# Interface mutations in a minibinder against Dscam12

Target, Dscam12 from Nephilidae: MFYLCFWLYLSFDNDLTTSFYQIIVVSQHYVVEVYDEFVPPGSTAVLRCHIPGFMEEYVSVMAWREEPTGKIIQPTASLGSRYLTFPWGTLHIRNVETSFSHRSYKCQTRNRLTGEVVESTTAGRLIVSGNILHLK

Starting minibinder: SKKRRAVRTVKNEVKRYLKEAKDPKTKEFLREVQEILKEEDEPKEIARRIIPTLERMLKESGHLSEEILEIANEFMMILAAAQ

Backbone model:
């Protein structure tokens, strides 16, 4: 499929070729992931929403969802918030405590061209220093 | 001319695909292209009008099927070869 985009560029004008190429790219299936974070008590955890490089121009992080609580974390101007989200797709959780062990976070992304919302297929767990992995 | 032959080829392929296609979204795309072909006879302008059709369908569904993308690419290649 991508082999033919160069040929179109040579035969059509740049705007037409770019528009068609953009449709091809944004139509691809892709996966978004969040990885586990190891953090000492009292420090800030930083979780990153990993968007494939070819989609980074079109897809941005709109929110985070905490499991198992279902809490939605959105950008906010709230001072003193434990949860901060940033435009570049990270979630900062200030002053983590051992009670945060076994919580996990999924990022929710939006494609600016299609409006499609995609949630990460994985959830990043907080593994607070000194904890061991549960058997279940 | 090359241009008239390219347009005729796309018209014939639309008719063939409409007979063979089973997916309603693929049929919708083909009917939209067929309507474009009734109004335009310049390959570049036909290609230009296919783009918004794909964009609308993509926005409605969130993605386009591999079948639609393959057919669209075939039409774009035929039209581009006439330049």
């Amino acid at each position: 499929m991508f082999y033919l985009c160069f040929w179109l560029y040579l035969s059509f004008d740049n705007d037409l070729t770019t528009s068609f190429y953009q449709i091809i790219v944004v139509s691809q299936h892709y996966v978004v992931e969040v990885y586990d974070e190891f953090v000492p008590p009292g420090s800030t955890a930083v979780l990153r929403c990993h968007i494939p490089g070819f989609m980074e121009e079109y897809v941005s992080v709109m929110a985070w969802r905490e499991e198992p609580t279902g809490k939605i974390i959105q950008p906010t101007a709230s001072l003193g918030s434990r949860y901060l989200t940033f435009p570049w797709g990270t979630l900062h959780i200030r002053n983590v405590e051992t009670s945060f062990s076994h919580r996990s976070y999924k990022c929710q992304t939006r494609n600016r061209l299609t409006g499609e919302v995609v949630e990460s297929t994985t959830a990043g767990r907080l593994i607070v220093s000194g904890n061991i992995l549960h058997l279940k | 001319s090359k241009k008239r032959r390219a347009v005729r080829t796309v018209k014939n392929e639309v008719k063939r695909y409409l007979k063979e296609a089973k997916d309603p979204k693929t049929k919708e795309f083909l009917r939209e292209v067929q309507e474009i072909l009734k109004e335009e006879d310049e390959p570049k302008e036909i290609a230009r009008r296919i783009i918004p059709t794909l964009e609308r369908m993509l926005k409605e569904s969130g993605h386009l099927s591999e079948e639609i993308l393959e057919i669209a690419n075939e039409f774009m290649m035929i039209l581009a070869a006439a330049q």

All structures and effects on binding were predicted by computer, and none was measured.

## Step 1: Arg47 and Glu77

The binder received arginine in place of Ala47 (helix 3), which touched target Phe12, and glutamate in place of Met77 (helix 4), which touched target Leu4 and Trp7. The pair was predicted to be damaging and was dropped. No reliable pose emerged, perhaps because charges suited these hydrophobic surfaces poorly.

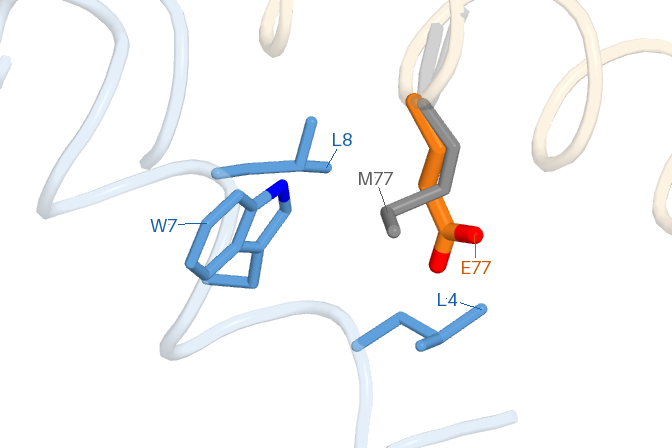
Glutamate in place of Met77, overlaid on the parent's pose, with the old side chain gray, the new one orange and target Leu4, Trp7 and Leu8 blue. Each close-up shows one of several predicted models, with close polar atoms joined by dashes; the discussion ignores those that don't recur across predictions.

## Step 2: Thr73 and Gly80

Helix 4 took threonine in place of Asn73 and glycine in place of Ala80, which had rested on target Leu4 and Phe12, respectively. The variant was expected to be a stronger binder and became the parent. Thr73 stayed against target Leu4, while the Gly80 backbone hydrogen-bonded to target Ser11. Either that bond or threonine's less polar surface may have helped.

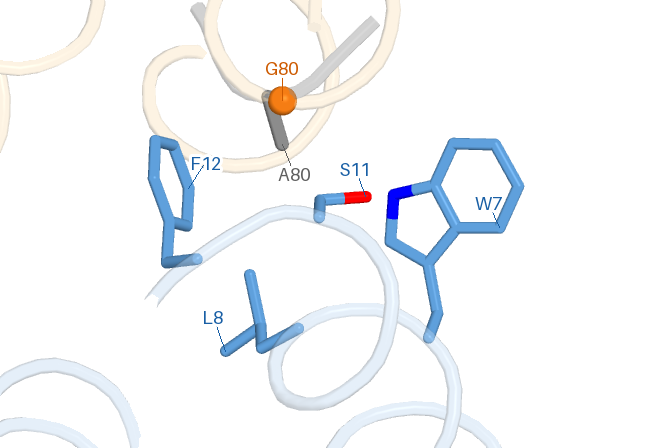
Glycine in place of Ala80, with target Trp7, Leu8, Ser11 and Phe12.

## Step 3: Pro80

Proline went in place of Gly80, the backbone partner of target Ser11. This was computed to be unfavorable, so glycine stayed. The binder could not be placed with confidence; proline probably distorted the end of helix 4.

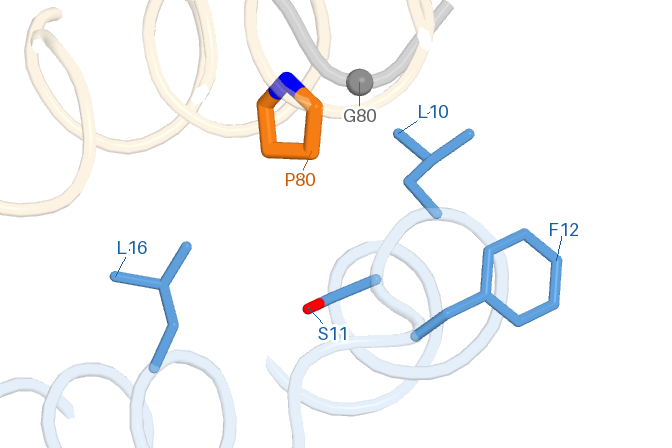
Proline in place of Gly80, with target Ser11 and Phe12.

## Step 4: His59 and Glu64

Histidine in place of Lys59 (helix 3) accompanied glutamate in place of Leu64 (loop). The lysine had grazed target Leu113, and the leucine target Ile23 and Ser27. Expected to be a much weaker binder, the variant was discarded. It had no dependable pose, and the loss of such faint contacts did not explain why.

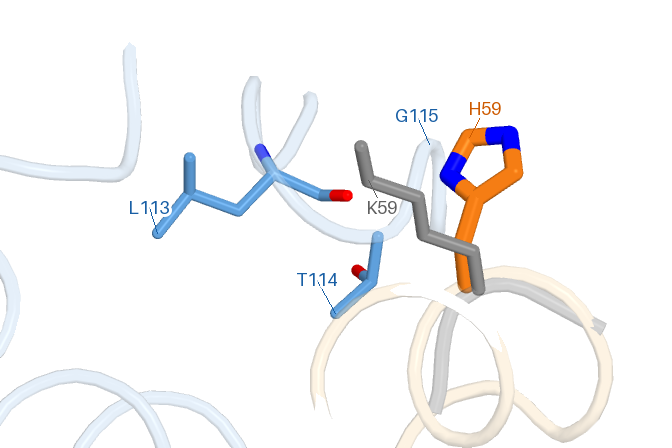
Histidine in place of Lys59, with target Leu113, Thr114 and Gly115.

## Step 5: Thr47 and Phe51

Helix 3 received threonine in place of Ala47, which met target Phe12, and phenylalanine in place of Ile51, which met target Phe20 and Ile23. The pair was predicted to be severely damaging, and the parent stood. No convincing complex formed. The ring may have crowded the interface, or branched threonine may have strained the helix.

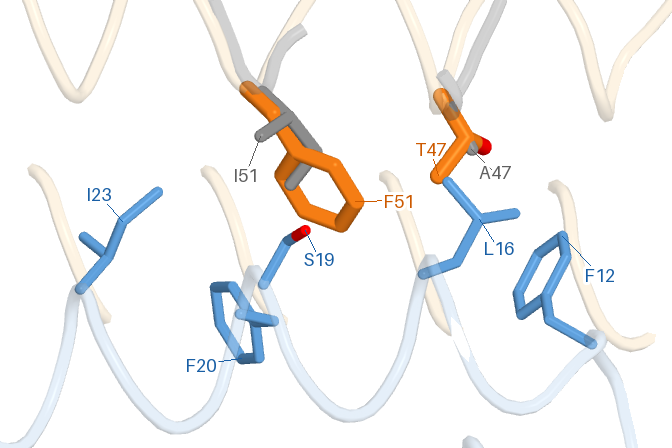
Phenylalanine in place of Ile51 and threonine in place of Ala47, with target Phe12, Phe20 and Ile23.

## Step 6: Phe62

Phenylalanine was put in place of Gly62, a loop residue that only brushed target Glu116. The mutation was computed to be favorable and was carried forward. The ring lay against target Thr114 and Glu116, probably covering surface that glycine, with no side chain, could not reach.

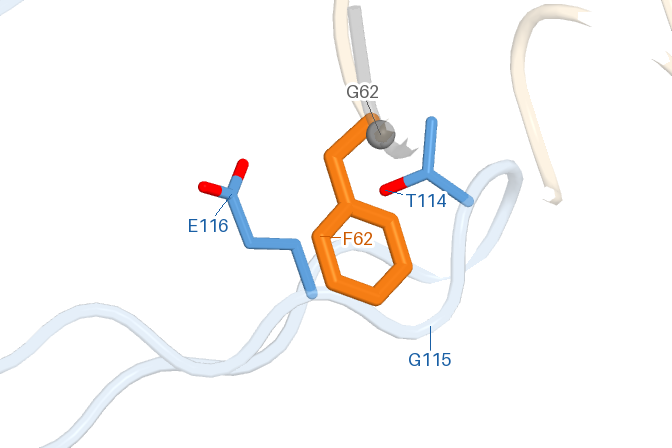
Phenylalanine in place of Gly62, with target Thr114, Gly115 and Glu116.

## Step 7: Trp55

Helix 3 took tryptophan in place of Glu55, which had leaned on target Ile23. The result was expected to be a stronger binder and became the parent. Trp55 hydrogen-bonded to target Ser19 and touched target Gln22, Ile23, Val26 and Leu113. Binder Ile51 gained target Leu16, while binder His63 lost its packing against target His29. The indole likely suited this mostly nonpolar patch by combining a broad face with a hydrogen-bond donor.

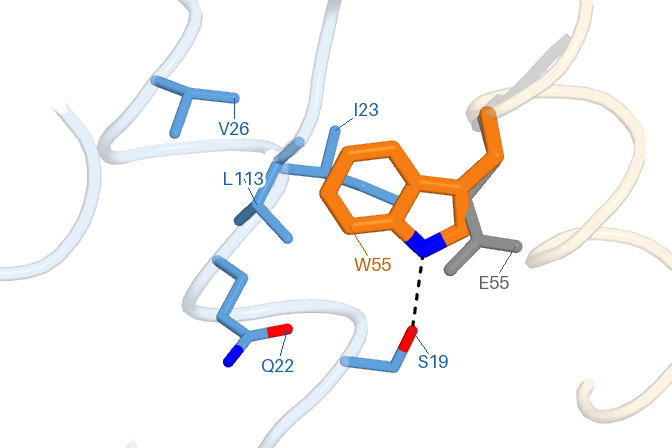
Tryptophan in place of Glu55, with target Ser19, Gln22, Ile23, Val26 and Leu113.

## Step 8: Leu47 and Asn51

Leucine went in place of Ala47, beside target Phe12, and asparagine in place of Ile51, which touched target Leu16, Phe20 and Ile23. The pair was predicted to be tolerated, without benefit, and was not kept. Leu47 added target Leu10, and Asn51 traded target Ile23 for a hydrogen bond to target Ser19. Losses elsewhere, including the salt bridge from binder Lys44 to target Asp13, may have offset the gains.

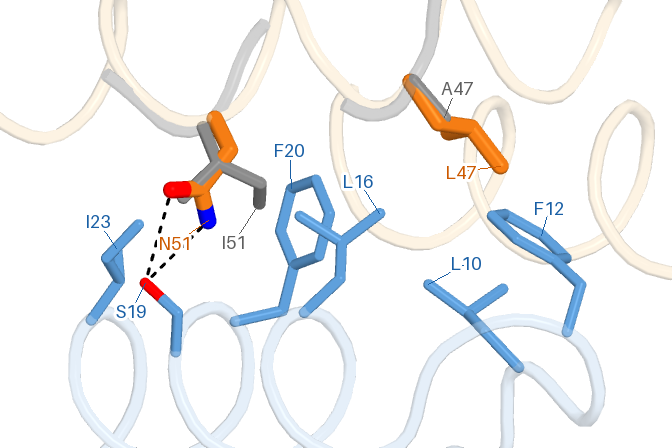
Asparagine in place of Ile51 and leucine in place of Ala47, with target Leu10, Phe12, Ser19 and Phe20.

## Step 9: Phe77

Phenylalanine was tried in place of Met77, which lay against target Leu4 and Trp7. It was computed to be about neutral, and methionine remained. The ring held target Trp7 but not Leu4, and contacts elsewhere were both gained and lost. One hydrophobic side chain apparently served as well as the other.

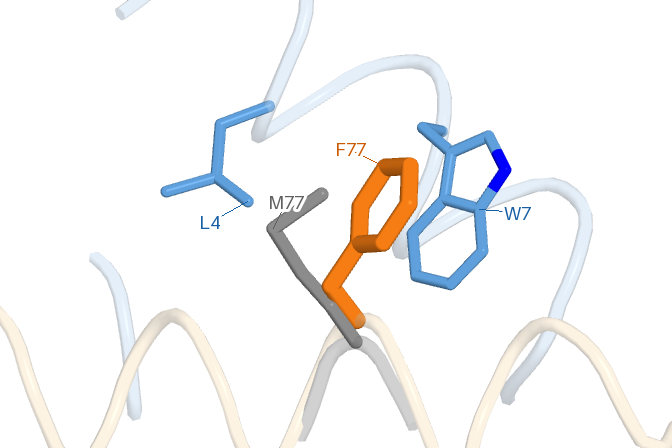
Phenylalanine in place of Met77, with target Leu4 and Trp7.

## Step 10: Val69

Helix 4 received valine in place of Leu69, a neighbor of target Ser27. Predicted binding hardly changed, and the parent was retained. The shorter valine only skimmed target Ile24 and Ser27, but binder Leu58 and Leu64 picked up that serine, possibly compensating.

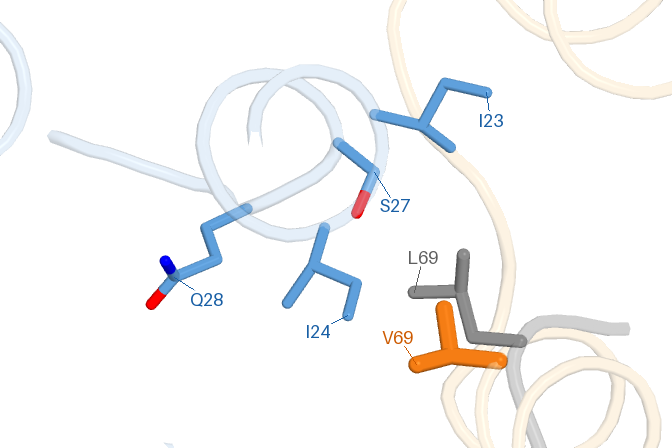
Valine in place of Leu69, with target Ile24 and Ser27.

## Step 11: Leu48 and Phe58

Helix 3 took leucine in place of Arg48, which formed a salt bridge with target Asp13, and phenylalanine in place of Leu58, which touched target Ile23, Val26 and Thr114. The pair was computed to be strongly unfavorable and was rejected. Leu48 met target Leu16 but offered the aspartate no polar partner. Phe58 kept the old contacts, while binder Ile51 lost target Ile23. The missing polar contact or the added bulk could have been responsible.

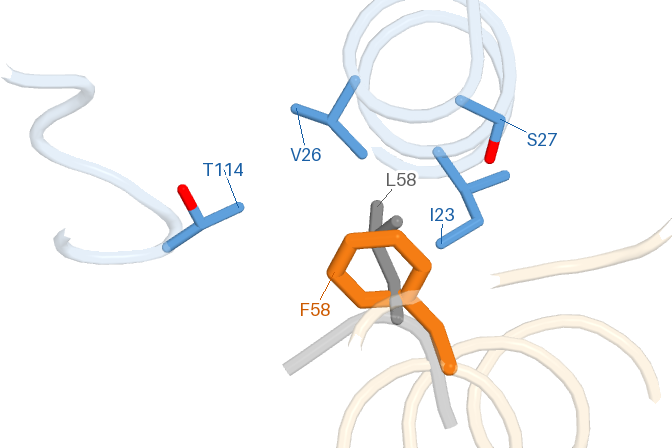
Phenylalanine in place of Leu58, with target Ile23, Val26, Ser27 and Thr114.

## Step 12: Tyr48 and Asp52

Tyrosine in place of Arg48, the salt-bridge partner of target Asp13, came with aspartate in place of Pro52, a helix 3 residue without lasting target contact. The pair was predicted to be advantageous and was adopted. Tyr48 hydrogen-bonded to target Asp13 and to the backbone of target Leu16, and also lay against that leucine. Asp52 stayed clear of the target. Tyrosine's mix of polar and nonpolar contacts may have helped, as may removing a helical proline.

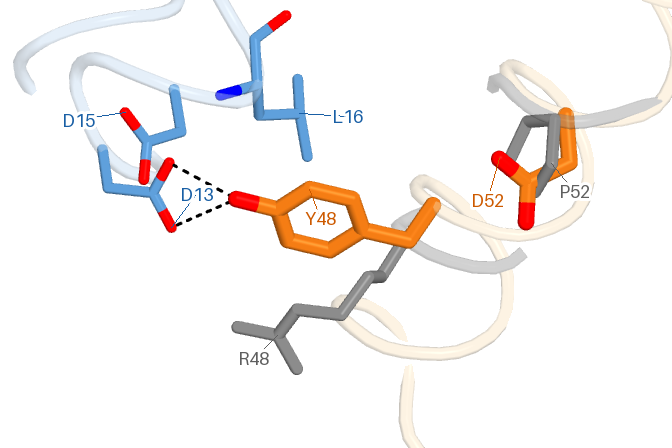
Tyrosine in place of Arg48 and aspartate in place of Pro52, with target Asp13, Asp15 and Leu16.

## Step 13: Pro59

Proline went in place of Lys59, which lightly touched target Leu113 and Thr114. The variant was expected to be a far weaker binder and was set aside. Pro59 made no stable contact, and neighboring Leu58 lost target Ile23 and Val26. Lacking a backbone amide hydrogen, proline probably disturbed helix 3.

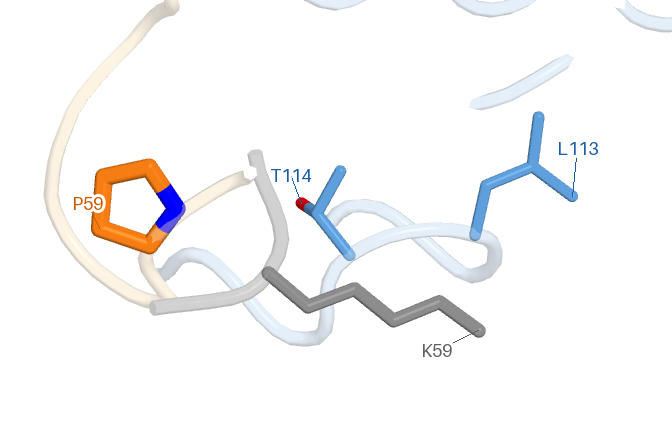
Proline in place of Lys59, with target Leu113 and Thr114.

## Step 14: His62 and Ile64

The loop received histidine in place of Phe62, which covered target Thr114 and Glu116, and isoleucine in place of Leu64, which met target Ser27. This was computed to be unfavorable, leaving the parent unchanged. His62 kept only the glutamate, and Ile64 scarcely reached the serine, so thinner packing at either site was a plausible cause.

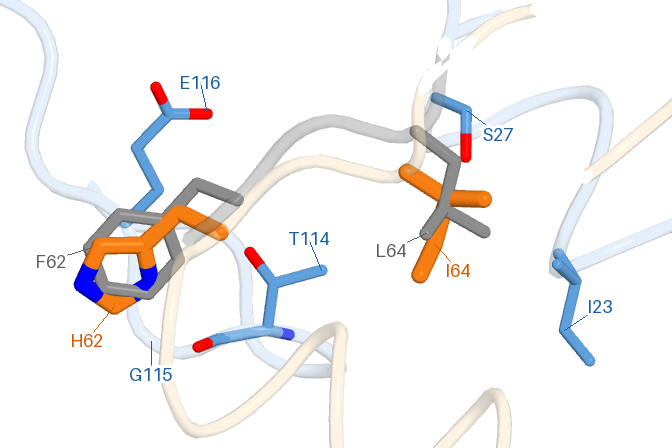
Histidine in place of Phe62 and isoleucine in place of Leu64, with target Ser27, Thr114 and Glu116.

## Step 15: Trp77

Tryptophan was put in place of Met77, next to target Leu4 and Trp7. The mutation was predicted to be tolerated but no improvement, and was not carried forward. The larger side chain found the same two partners, suggesting that extra bulk had little to gain here.

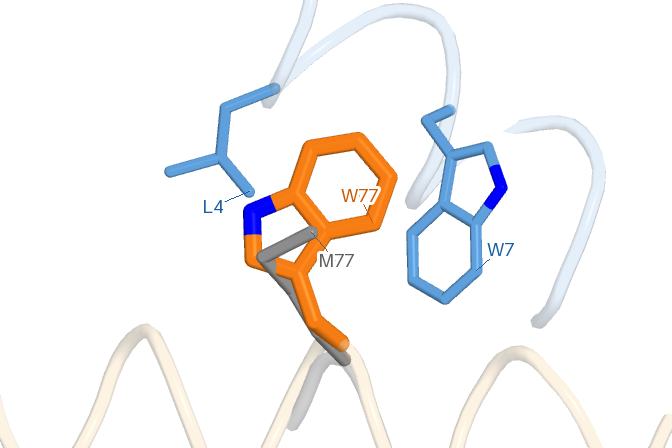
Tryptophan in place of Met77, with target Leu4 and Trp7.

## Step 16: Asn51 and Ala62

Asparagine went in place of Ile51, which touched target Leu16 and Phe20, and alanine in place of Phe62, which touched target Thr114 and Glu116. Predicted to be highly damaging, the pair was dropped. The binder shifted, neither new residue held a contact, and binder Tyr48 and His63 lost their hydrogen bonds to the target backbone. Since Asn51 had been tolerated alongside Leu47, the cause may have been removing two hydrophobic contacts without compensation.

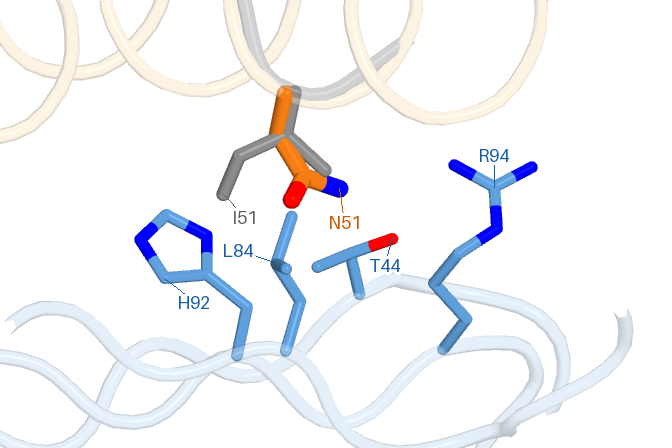
Asparagine in place of Ile51, with the parent overlaid on the new pose and target Thr44, Leu84, His92 and Arg94.

## Step 17: Thr54 and Tyr64

Threonine in place of Leu54 (helix 3), which rested on target Phe20 and Ile23, was paired with tyrosine in place of Leu64, beside target Ser27. The variant was expected to be a weaker binder and was not kept. Thr54 lost target Phe20, Tyr64 only grazed the serine, and binder Leu58 and His63 also lost contacts. Threonine may have been too small and polar, or tyrosine too bulky.

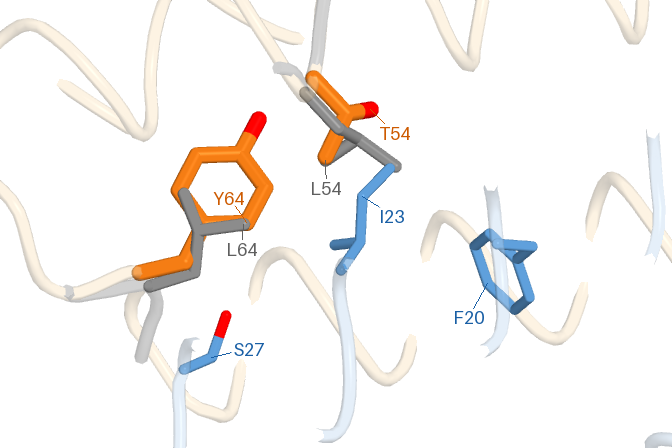
Threonine in place of Leu54 and tyrosine in place of Leu64, with target Phe20, Ile23 and Ser27.

## Step 18: Arg44

Helix 3 took arginine in place of Lys44, which touched target Phe12 and formed a salt bridge with target Asp13. The exchange was computed to be roughly neutral, and lysine stayed. Arg44 preserved both contacts and added a hydrogen bond to the backbone of target Phe12, suggesting that either long, positive side chain sufficed.

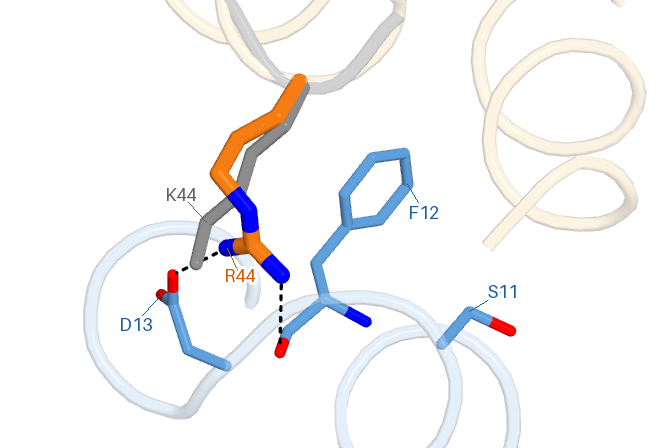
Arginine in place of Lys44, with target Ser11, Phe12 and Asp13.

## The resulting design

The best design was the one from step 12: SKKRRAVRTVKNEVKRYLKEAKDPKTKEFLREVQEILKEEDEPKEIAYRIIDTLWRMLKESFHLSEEILEIATEFMMILGAAQ

It carried Tyr48, Asp52, Trp55, Phe62, Thr73 and Gly80, had a confidently modelled interface, and was expected to be a much stronger binder than the starting design.

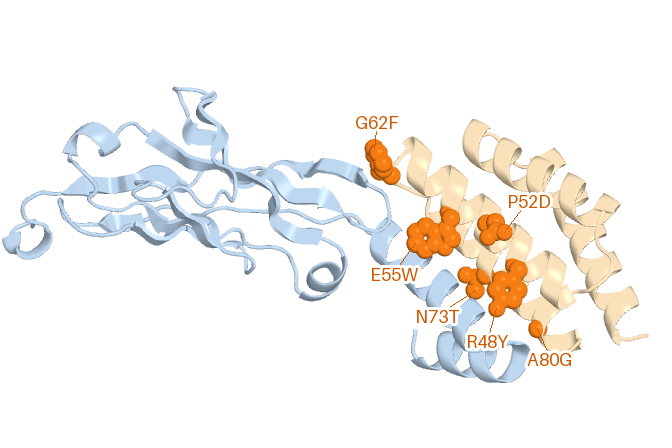
The whole complex, with the target pale blue, the binder pale orange and side chains that differ from the start as orange spheres.

## What the predictions favored for Dscam12

The predictions favored a hydrophobic binder face, built from Ala47, Ile51, Leu54, Leu58 and Met76, along target Phe12, Leu16, Phe20, Ile23 and Val26. Two aromatic residues each helped when introduced alone: tryptophan at binder position 55, which combined broad packing with a hydrogen bond to target Ser19, and phenylalanine at 62, against target Thr114 and Glu116.

Near target Asp13, the preferred design had a positive side chain at binder position 44 and a hydrogen-bonding tyrosine at 48. Tyr48 arrived with Asp52, as Thr73 did with Gly80, so their individual contributions remained unresolved. Binder position 77 accepted methionine, phenylalanine or tryptophan, and position 69 leucine or valine.

The clearest thing to avoid was proline at helical binder positions 59 and 80. Paired mutations also argued, less directly, against charge at 47 or 77, phenylalanine at 51 or 58, leucine at 48, smaller or more polar residues at 54 and 62, and replacing Leu64.